Nanobody mutations against a Caulobacter phosphopantetheine-binding protein

The target is a phosphopantetheine-binding protein from a Caulobacter species, possibly a single domain of that protein.

Target sequence: MSAQAMVKQDGGQDSVRRVLALVDAMLARKQRPAAAPDGDLREAGLSSLDTVNLMLAVEGEFDLFLPQDEMTPENFRSAEAIARLVERVA

Starting nanobody (the binder), numbered sequentially along its chain: QVQLQESGGGLVQAGGSLRLSCVASGRTSSDSLWVWFRQAPGKERKFVAAIYGSKTRYAESVKGRFTISRDNAKNTVHLQMNSLKPEDTAVYYCHSLDRGDFGSYWGKGTQVTVSS

The predicted pose of the binder on its target:
Amino acid sequence: MSAQAMVKQDGGQDSVRRVLALVDAMLARKQRPAAAPDGDLREAGLSSLDTVNLMLAVEGEFDLFLPQDEMTPENFRSAEAIARLVERVA
Amino acid sequence: QVQLQESGGGLVQAGGSLRLSCVASGRTSSDSLWVWFRQAPGKERKFVAAIYGSKTRYAESVKGRFTISRDNAKNTVHLQMNSLKPEDTAVYYCHSLDRGDFGSYWGKGTQVTVSS
Repeated sequence: MSAQAMVKQDGGQDSVRRVLALVDAMLARKQRPAAAPDGDLREAGLSSLDTVNLMLAVEGEFDLFLPQDEMTPENFRSAEAIARLVERVA
Repeated sequence: QVQLQESGGGLVQAGGSLRLSCVASGRTSSDSLWVWFRQAPGKERKFVAAIYGSKTRYAESVKGRFTISRDNAKNTVHLQMNSLKPEDTAVYYCHSLDRGDFGSYWGKGTQVTVSS
């Protein structure tokens, strides 16, 4: 699916798809399958270092700054959780 | 292919300062994420600081003491480390992540040792 098509969807689904694109690019480089939107990212194969990189990539993708107290294991458990965080902060 | 080389590590007394540099060779990307990580003996590698676009982020343990900066003309990222403590002793790694394809590059690391 093109980035253009993803941007034309509603905000909630667009955010999840954009986060999944970042997650899946990271997983692909580790030779892992694509993640489900609600899939646990640690179980999918992302390390603690990968999570830091994902956080930074999310801030870059959405042009926002995530509050430190929101950077919790629960908020970064899945692509959907991250997308909900992004929408709360935006 | 990108190669990263850190420099500026060494032995310093507590309260002192060091300035680390990370020079990228090969193809450079102005939109890359640049991250410093550190690894203390027997510990996992941990985040220290990052610079991406106009934004910077710091681990809580180094805020106010460390400053990350970038010199795009020289393809170099710096970490200014002030008020060093023995717990800052670690190998410091420069890490670059391409925003578009998540190409990931690591330097070999530079040792920082802070004596009391």

Every structure and binding outcome here is a computational prediction, not a measurement.

Trial 1. Would the binder mutations Leu33Ile and Gly103Arg disrupt binding to the target? Result: No, they are predicted to enhance it, and this variant replaces the starting design as the incumbent. In CDR1, isoleucine rests against target Leu56 and Ala57, as leucine did. In CDR3, glycine only grazed target Arg29, whereas arginine lies against it. The added contact may outweigh the like charges, but neither mutation is tested alone.

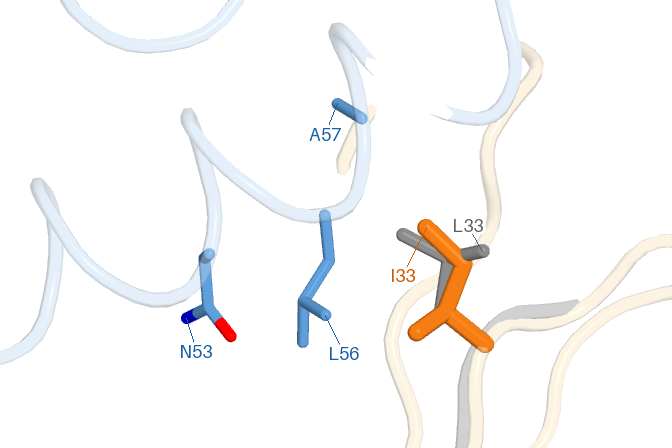
Leu33Ile beside target Asn53, Leu56 and Ala57, with the old side chain gray, the new one orange and target residues blue. Throughout, dashed lines are the polar contacts of just the one model drawn; the text follows the consensus of the predictions, so the two can differ.

Trial 2. Would the Tyr52Arg and Arg99Tyr variant be a stronger or a weaker candidate for binding? Result: Stronger, the prediction says, and it becomes the incumbent. In CDR2, Tyr52 touched target Leu56 and hydrogen-bonded to Glu59. Arg52 instead bonds to the Glu59 backbone, meets Gly60 and forms a salt bridge with Asp63. In CDR3, Tyr99 keeps arginine's contact and backbone hydrogen bond with target Gly60 while also covering Ala57 and Glu61. Plausibly, the charge suits the acidic patch and the ring suits a helix face left open by small side chains.

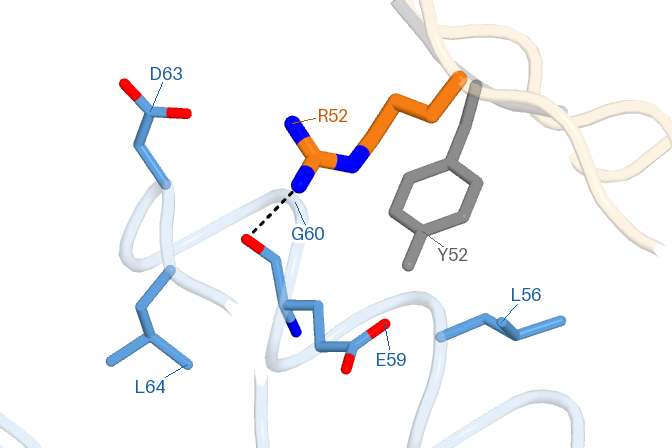
Tyr52Arg with target Leu56, Glu59, Gly60, Asp63 and Leu64.

Trial 3. Tyr99Leu with Asp101Pro: good idea or bad idea for binding? Result: Bad idea; predicted binding drops, and the incumbent stays. Leu99 still touches target Ala57 and Gly60 but loses Glu61 and the hydrogen bond to Gly60. Also in CDR3, Asp101 brushed target Ala25 and Arg29, while proline makes no lasting contact. Binder Phe102 slips off target Leu54 and Ala57, so the two mutations may unsettle the loop.

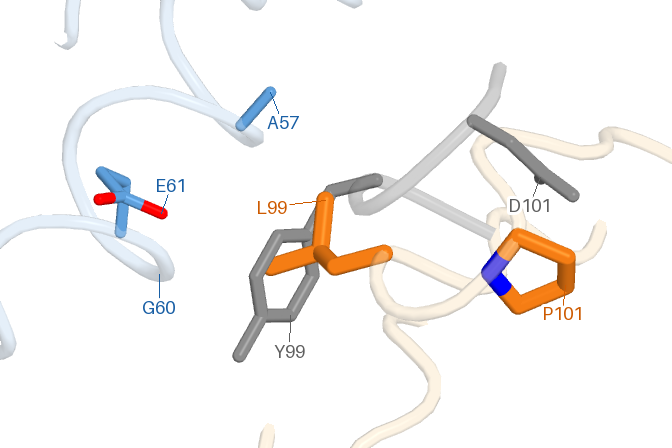
Tyr99Leu and Asp101Pro with target Ala57, Gly60 and Glu61.

Trial 4. Would Tyr99His and Phe102Leu disrupt binding? Result: Yes, modelled binding weakens, and neither is kept. The smaller histidine ring reaches only target Gly60. In CDR3, Phe102 lay against target Leu22, Ala25, Met26, Arg29, Leu54 and Ala57, with a backbone hydrogen bond to Arg29. Leucine retains just Leu22, Met26 and Ala57. New contacts from binder Lys55 to target Phe65 and binder Asp101 to target Arg29 apparently fail to compensate.

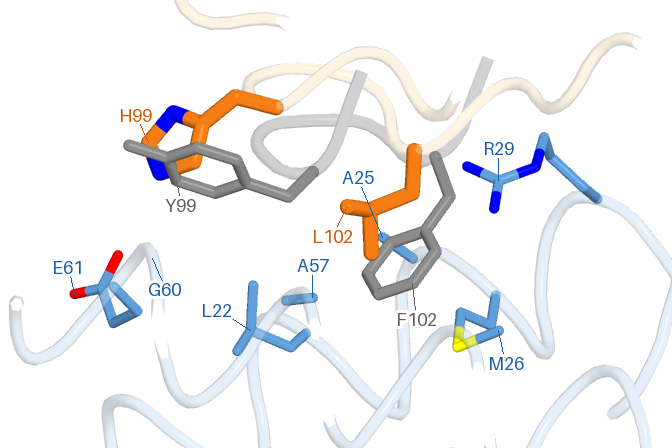
Phe102Leu and Tyr99His with target Leu22, Ala25, Met26, Arg29, Ala57, Gly60 and Glu61.

Trial 5. Would the Arg57Lys and Arg103Lys variant be a stronger or a weaker candidate? Result: Far weaker in the prediction, so the incumbent holds. No reliable complex emerges, and we can only ask what the arginines were doing. Arg57, in CDR2, forms a salt bridge with target Glu59, lies against Phe65 and Met71, and hydrogen-bonds to Gln68 and the Leu66 backbone. Arg103 leans on target Arg29. Lysine keeps the charge but lacks the flat, multiply bonding guanidinium group, which may matter at either site.

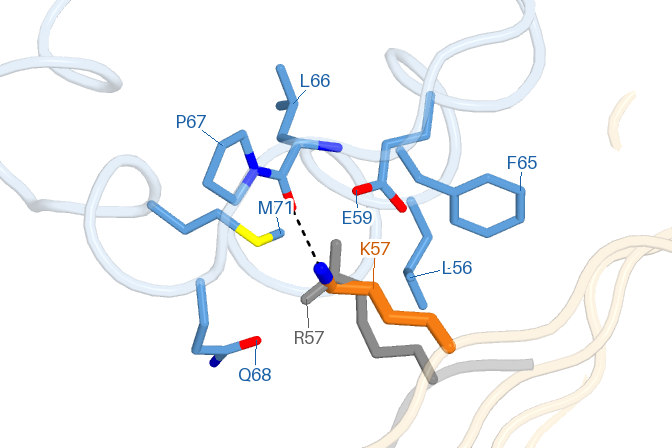
Arg57Lys with target Leu56, Glu59, Phe65, Leu66, Pro67, Gln68 and Met71.

Trial 6. Is Arg52Tyr with His95Asn a good idea or a bad one? Result: A bad one; predicted binding falls sharply, and both are dropped. The variant cannot be placed on the target with confidence. Tyrosine cannot supply Arg52's salt bridge to target Asp63, and the shorter asparagine might miss the hydrogen bond from His95, in CDR3, to target Asn53. Either loss could contribute.

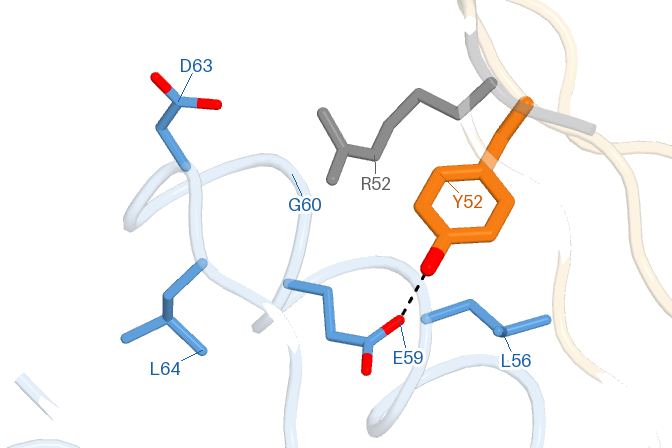
Arg52Tyr with target Leu56, Glu59, Gly60, Asp63 and Leu64.

Trial 7. Would Tyr99Phe and Asp101His disrupt binding? Result: Yes, severely, according to the prediction, and the incumbent remains. Phenylalanine removes only the hydroxyl from the ring covering target Ala57, Gly60 and Glu61, and histidine removes a negative charge near target Arg29. With no trustworthy model of the complex, the contacts do not explain so large a drop.

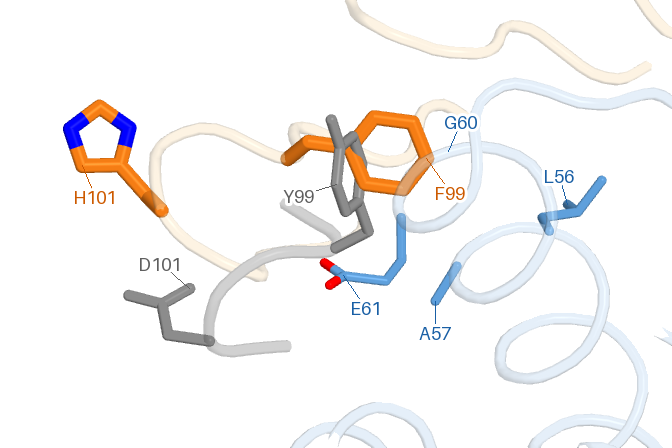
Tyr99Phe and Asp101His with target Leu56, Ala57, Gly60 and Glu61.

Trial 8. Would the Phe102Met variant be a stronger or a weaker candidate? Result: Far stronger, as modelled, and it becomes the incumbent. Methionine keeps target Leu22, Ala25, Met26 and Ala57 but gives up Leu54 and Arg29. Binder Asp101 now engages target Arg29 through a backbone hydrogen bond and a salt bridge. A flexible, unbranched side chain may fit this hydrophobic patch while letting its neighbor settle. Leucine, tried alongside another mutation, missed Ala25 and brought no such salt bridge.

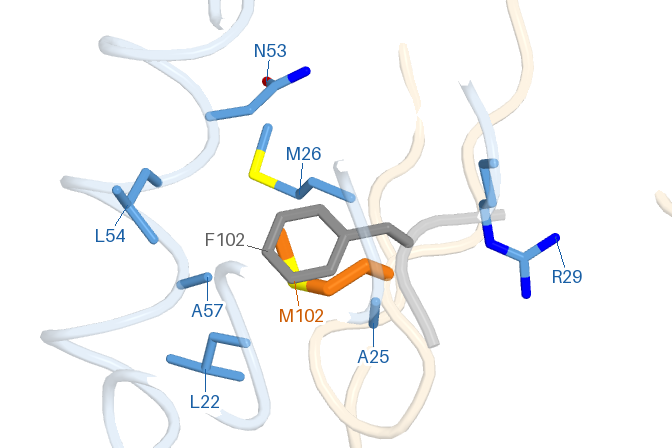
Phe102Met with target Leu22, Ala25, Met26, Arg29, Asn53, Leu54 and Ala57.

Trial 9. Lys55Arg: good idea or bad idea? Result: Neither, really. Predicted binding holds steady, and the incumbent keeps its lysine. Lys55, in CDR2, forms a salt bridge with target Asp63, whereas arginine only skims Asp63, Leu64 and Phe65. That bridge therefore seems dispensable, perhaps because binder Arg52 also pairs with Asp63.

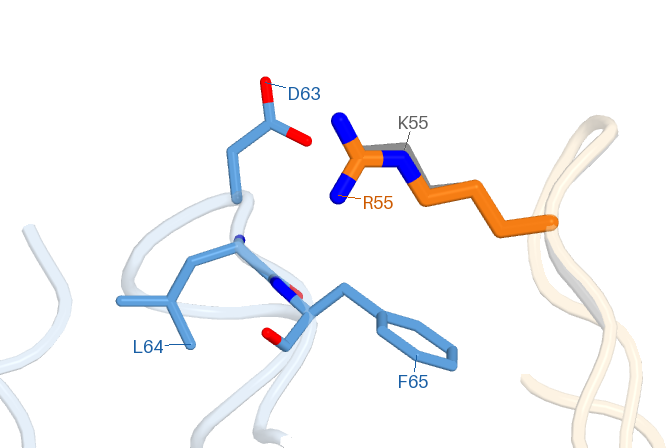
Lys55Arg with target Asp63, Leu64 and Phe65.

Trial 10. Would Lys55Arg and Leu97Ser disrupt binding? Result: Yes, computed binding is much poorer, and the pair is discarded. This time Arg55 keeps the bridge to target Asp63 and bonds to the Leu64 backbone. But Leu97, in CDR3, sat against target Asn53, which serine hardly reaches. Binder Arg52 also loses its hydrogen bonds to the target backbone at Glu59 and Leu64, and binder Met102 leaves target Leu22. Since Lys55Arg alone was neutral, serine is the likelier cause, suggesting that leucine supports the surrounding interface.

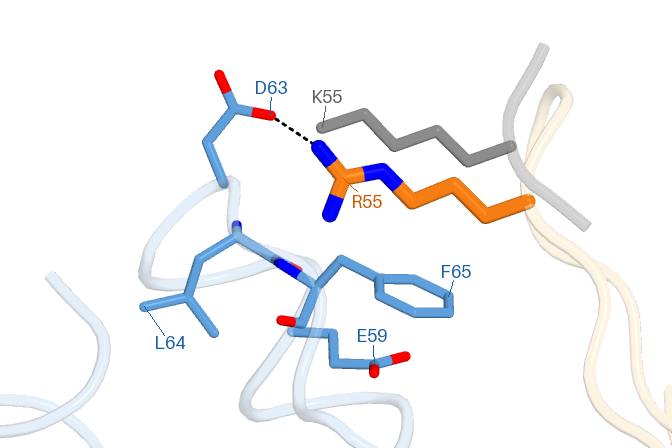
Lys55Arg with target Glu59, Asp63, Leu64 and Phe65.

Trial 11. Would the Lys55Arg and Met102Phe variant be a stronger or a weaker candidate? Result: Much weaker, the model suggests, and the incumbent stands. No dependable complex shows how arginine meets target Asp63 or how the ring meets the patch around target Leu22 and Met26. Trials 8 and 9 each isolate one of these positions, and they point to the loss of methionine.

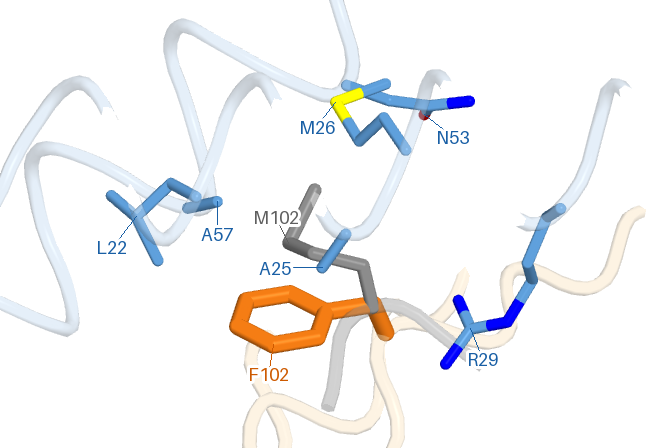
Met102Phe with target Leu22, Ala25, Met26, Arg29, Asn53 and Ala57.

Trial 12. Is Thr28Leu with Met102Phe a good idea or a bad one? Result: A bad one; predicted affinity falls steeply, and neither is adopted. Position 28, in CDR1, has no persistent target contact with either side chain. Phe102 regains target Leu54 and the backbone hydrogen bond to Arg29, but binder Asp101 loses its bonds to Arg29 and binder Arg103 loses its contact there. This largely reverses trial 8, and suggests that a side chain touching more residues can still cost its neighbors their grip.

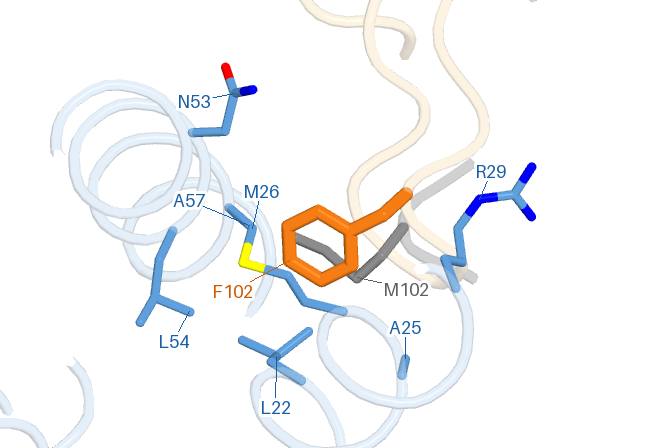
Met102Phe with target Leu22, Ala25, Met26, Arg29, Asn53, Leu54 and Ala57.

Trial 13. Would Arg57Leu and Met102Phe disrupt binding? Result: Yes, the predicted loss is large, and the incumbent is unchanged. The binder finds no convincing position on the target. Leucine cannot reproduce Arg57's salt bridge to target Glu59 or its hydrogen bonds to Leu66 and Gln68. Yet Phe102 is already unfavorable compared with methionine, so we cannot tell how much leucine adds.

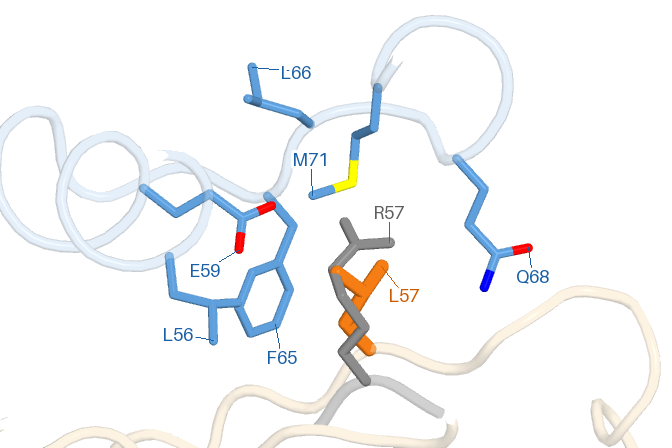
Arg57Leu with target Leu56, Glu59, Phe65, Leu66, Gln68 and Met71.

Trial 14. Would the Lys55Thr and Leu97Met variant be a stronger or a weaker candidate? Result: Far weaker by prediction, so it is set aside. Threonine loses the bridge to target Asp63 and makes no stable contact, while methionine touches target Asn53 as leucine did. Binder Tyr99 gains a hydrogen bond to target Glu61, but binder Arg52 and Arg57 lose theirs to target Leu64 and Gln68, respectively. The charge at 55 or leucine's shape at 97 may help hold those arginines in place.

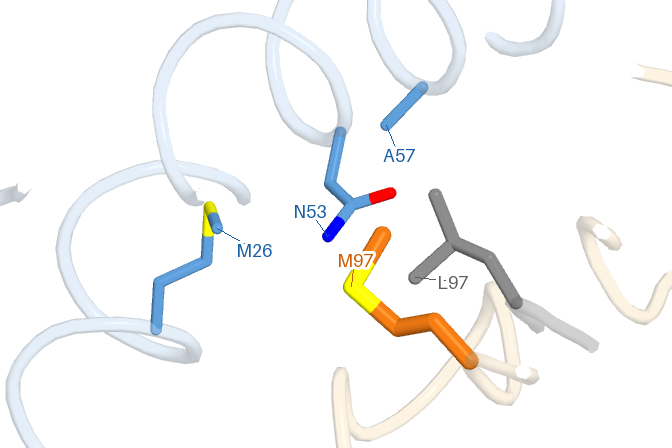
Leu97Met with target Met26, Asn53 and Ala57.

Trial 15. Leu97Pro with Tyr99Asp: good idea or bad idea? Result: Bad idea; expected binding drops greatly, and the incumbent is retained. The complex is too uncertain to show new contacts. Proline could distort CDR3 where leucine met target Asn53, and aspartate replaces the ring over target Ala57 and Gly60 with a negative charge that Glu61 may repel.

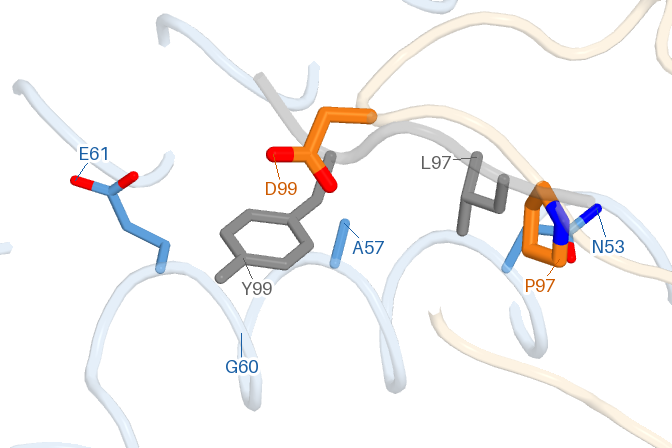
Tyr99Asp and Leu97Pro with target Asn53, Ala57, Gly60 and Glu61.

Trial 16. Would Ile33Met and Arg57Tyr disrupt binding? Result: Yes, predicted binding is badly disrupted, and neither is carried forward. No credible binding arrangement appears. Methionine alters the hydrophobic contact with target Leu56, and tyrosine, though it might lie against target Phe65 and Met71, cannot form a salt bridge with Glu59. Every replacement of Arg57 fares poorly, but always with a second mutation.

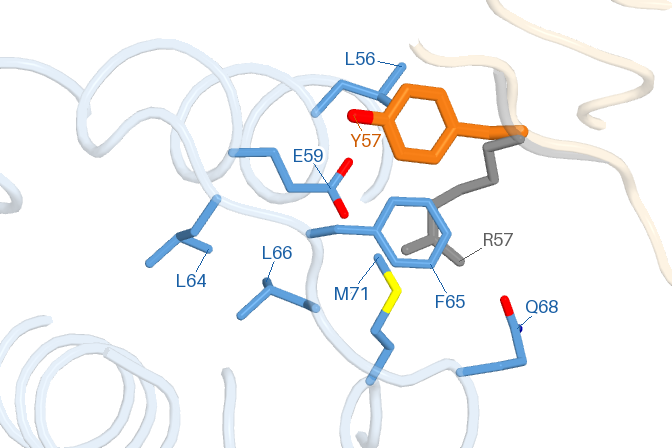
Arg57Tyr, laid onto the incumbent's pose, with target Leu56, Glu59, Leu64, Phe65, Leu66, Gln68 and Met71.

The best design overall is the trial 8 variant, carrying Leu33Ile, Tyr52Arg, Arg99Tyr, Phe102Met and Gly103Arg. It is predicted to bind far better than the start, through a confidently modelled interface.

Final sequence: QVQLQESGGGLVQAGGSLRLSCVASGRTSSDSIWVWFRQAPGKERKFVAAIRGSKTRYAESVKGRFTISRDNAKNTVHLQMNSLKPEDTAVYYCHSLDYGDMRSYWGKGTQVTVSS

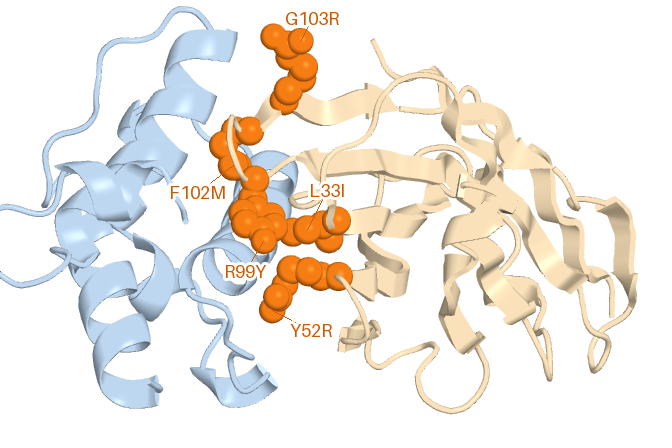
The whole final complex, with the target pale blue, the binder pale orange and side chains that differ from the start shown as orange spheres.

What does this target want from a binder? The predictions favor hydrophobic cover for its helical surface: binder Ile33, Val35 and Ala50 over target Leu56, and framework Phe37, Phe47 and Trp106 over target Leu49 and Val52. Of these, only position 33 was varied. At the acidic edge around target Glu59 and Asp63, they favor arginines at binder 52 and 57, which combine salt bridges with backbone hydrogen bonds. Position 55 accepts lysine or arginine.

In CDR3, they favor His95 and Leu97 against target Asn53, and Tyr99 across target Ala57, Gly60 and Glu61. The clearest preference, and the only gain traced to a single mutation, is methionine at binder 102 against target Leu22, Ala25, Met26 and Ala57, with binder Asp101 and Arg103 meeting target Arg29.

The predictions argue against phenylalanine at binder 102 and serine at 97. More tentatively, since the evidence comes from paired mutations, they discourage proline at 97 or 101, removing the positive charge at 55, and replacing Arg52, Arg57 or Tyr99, even with a close chemical relative.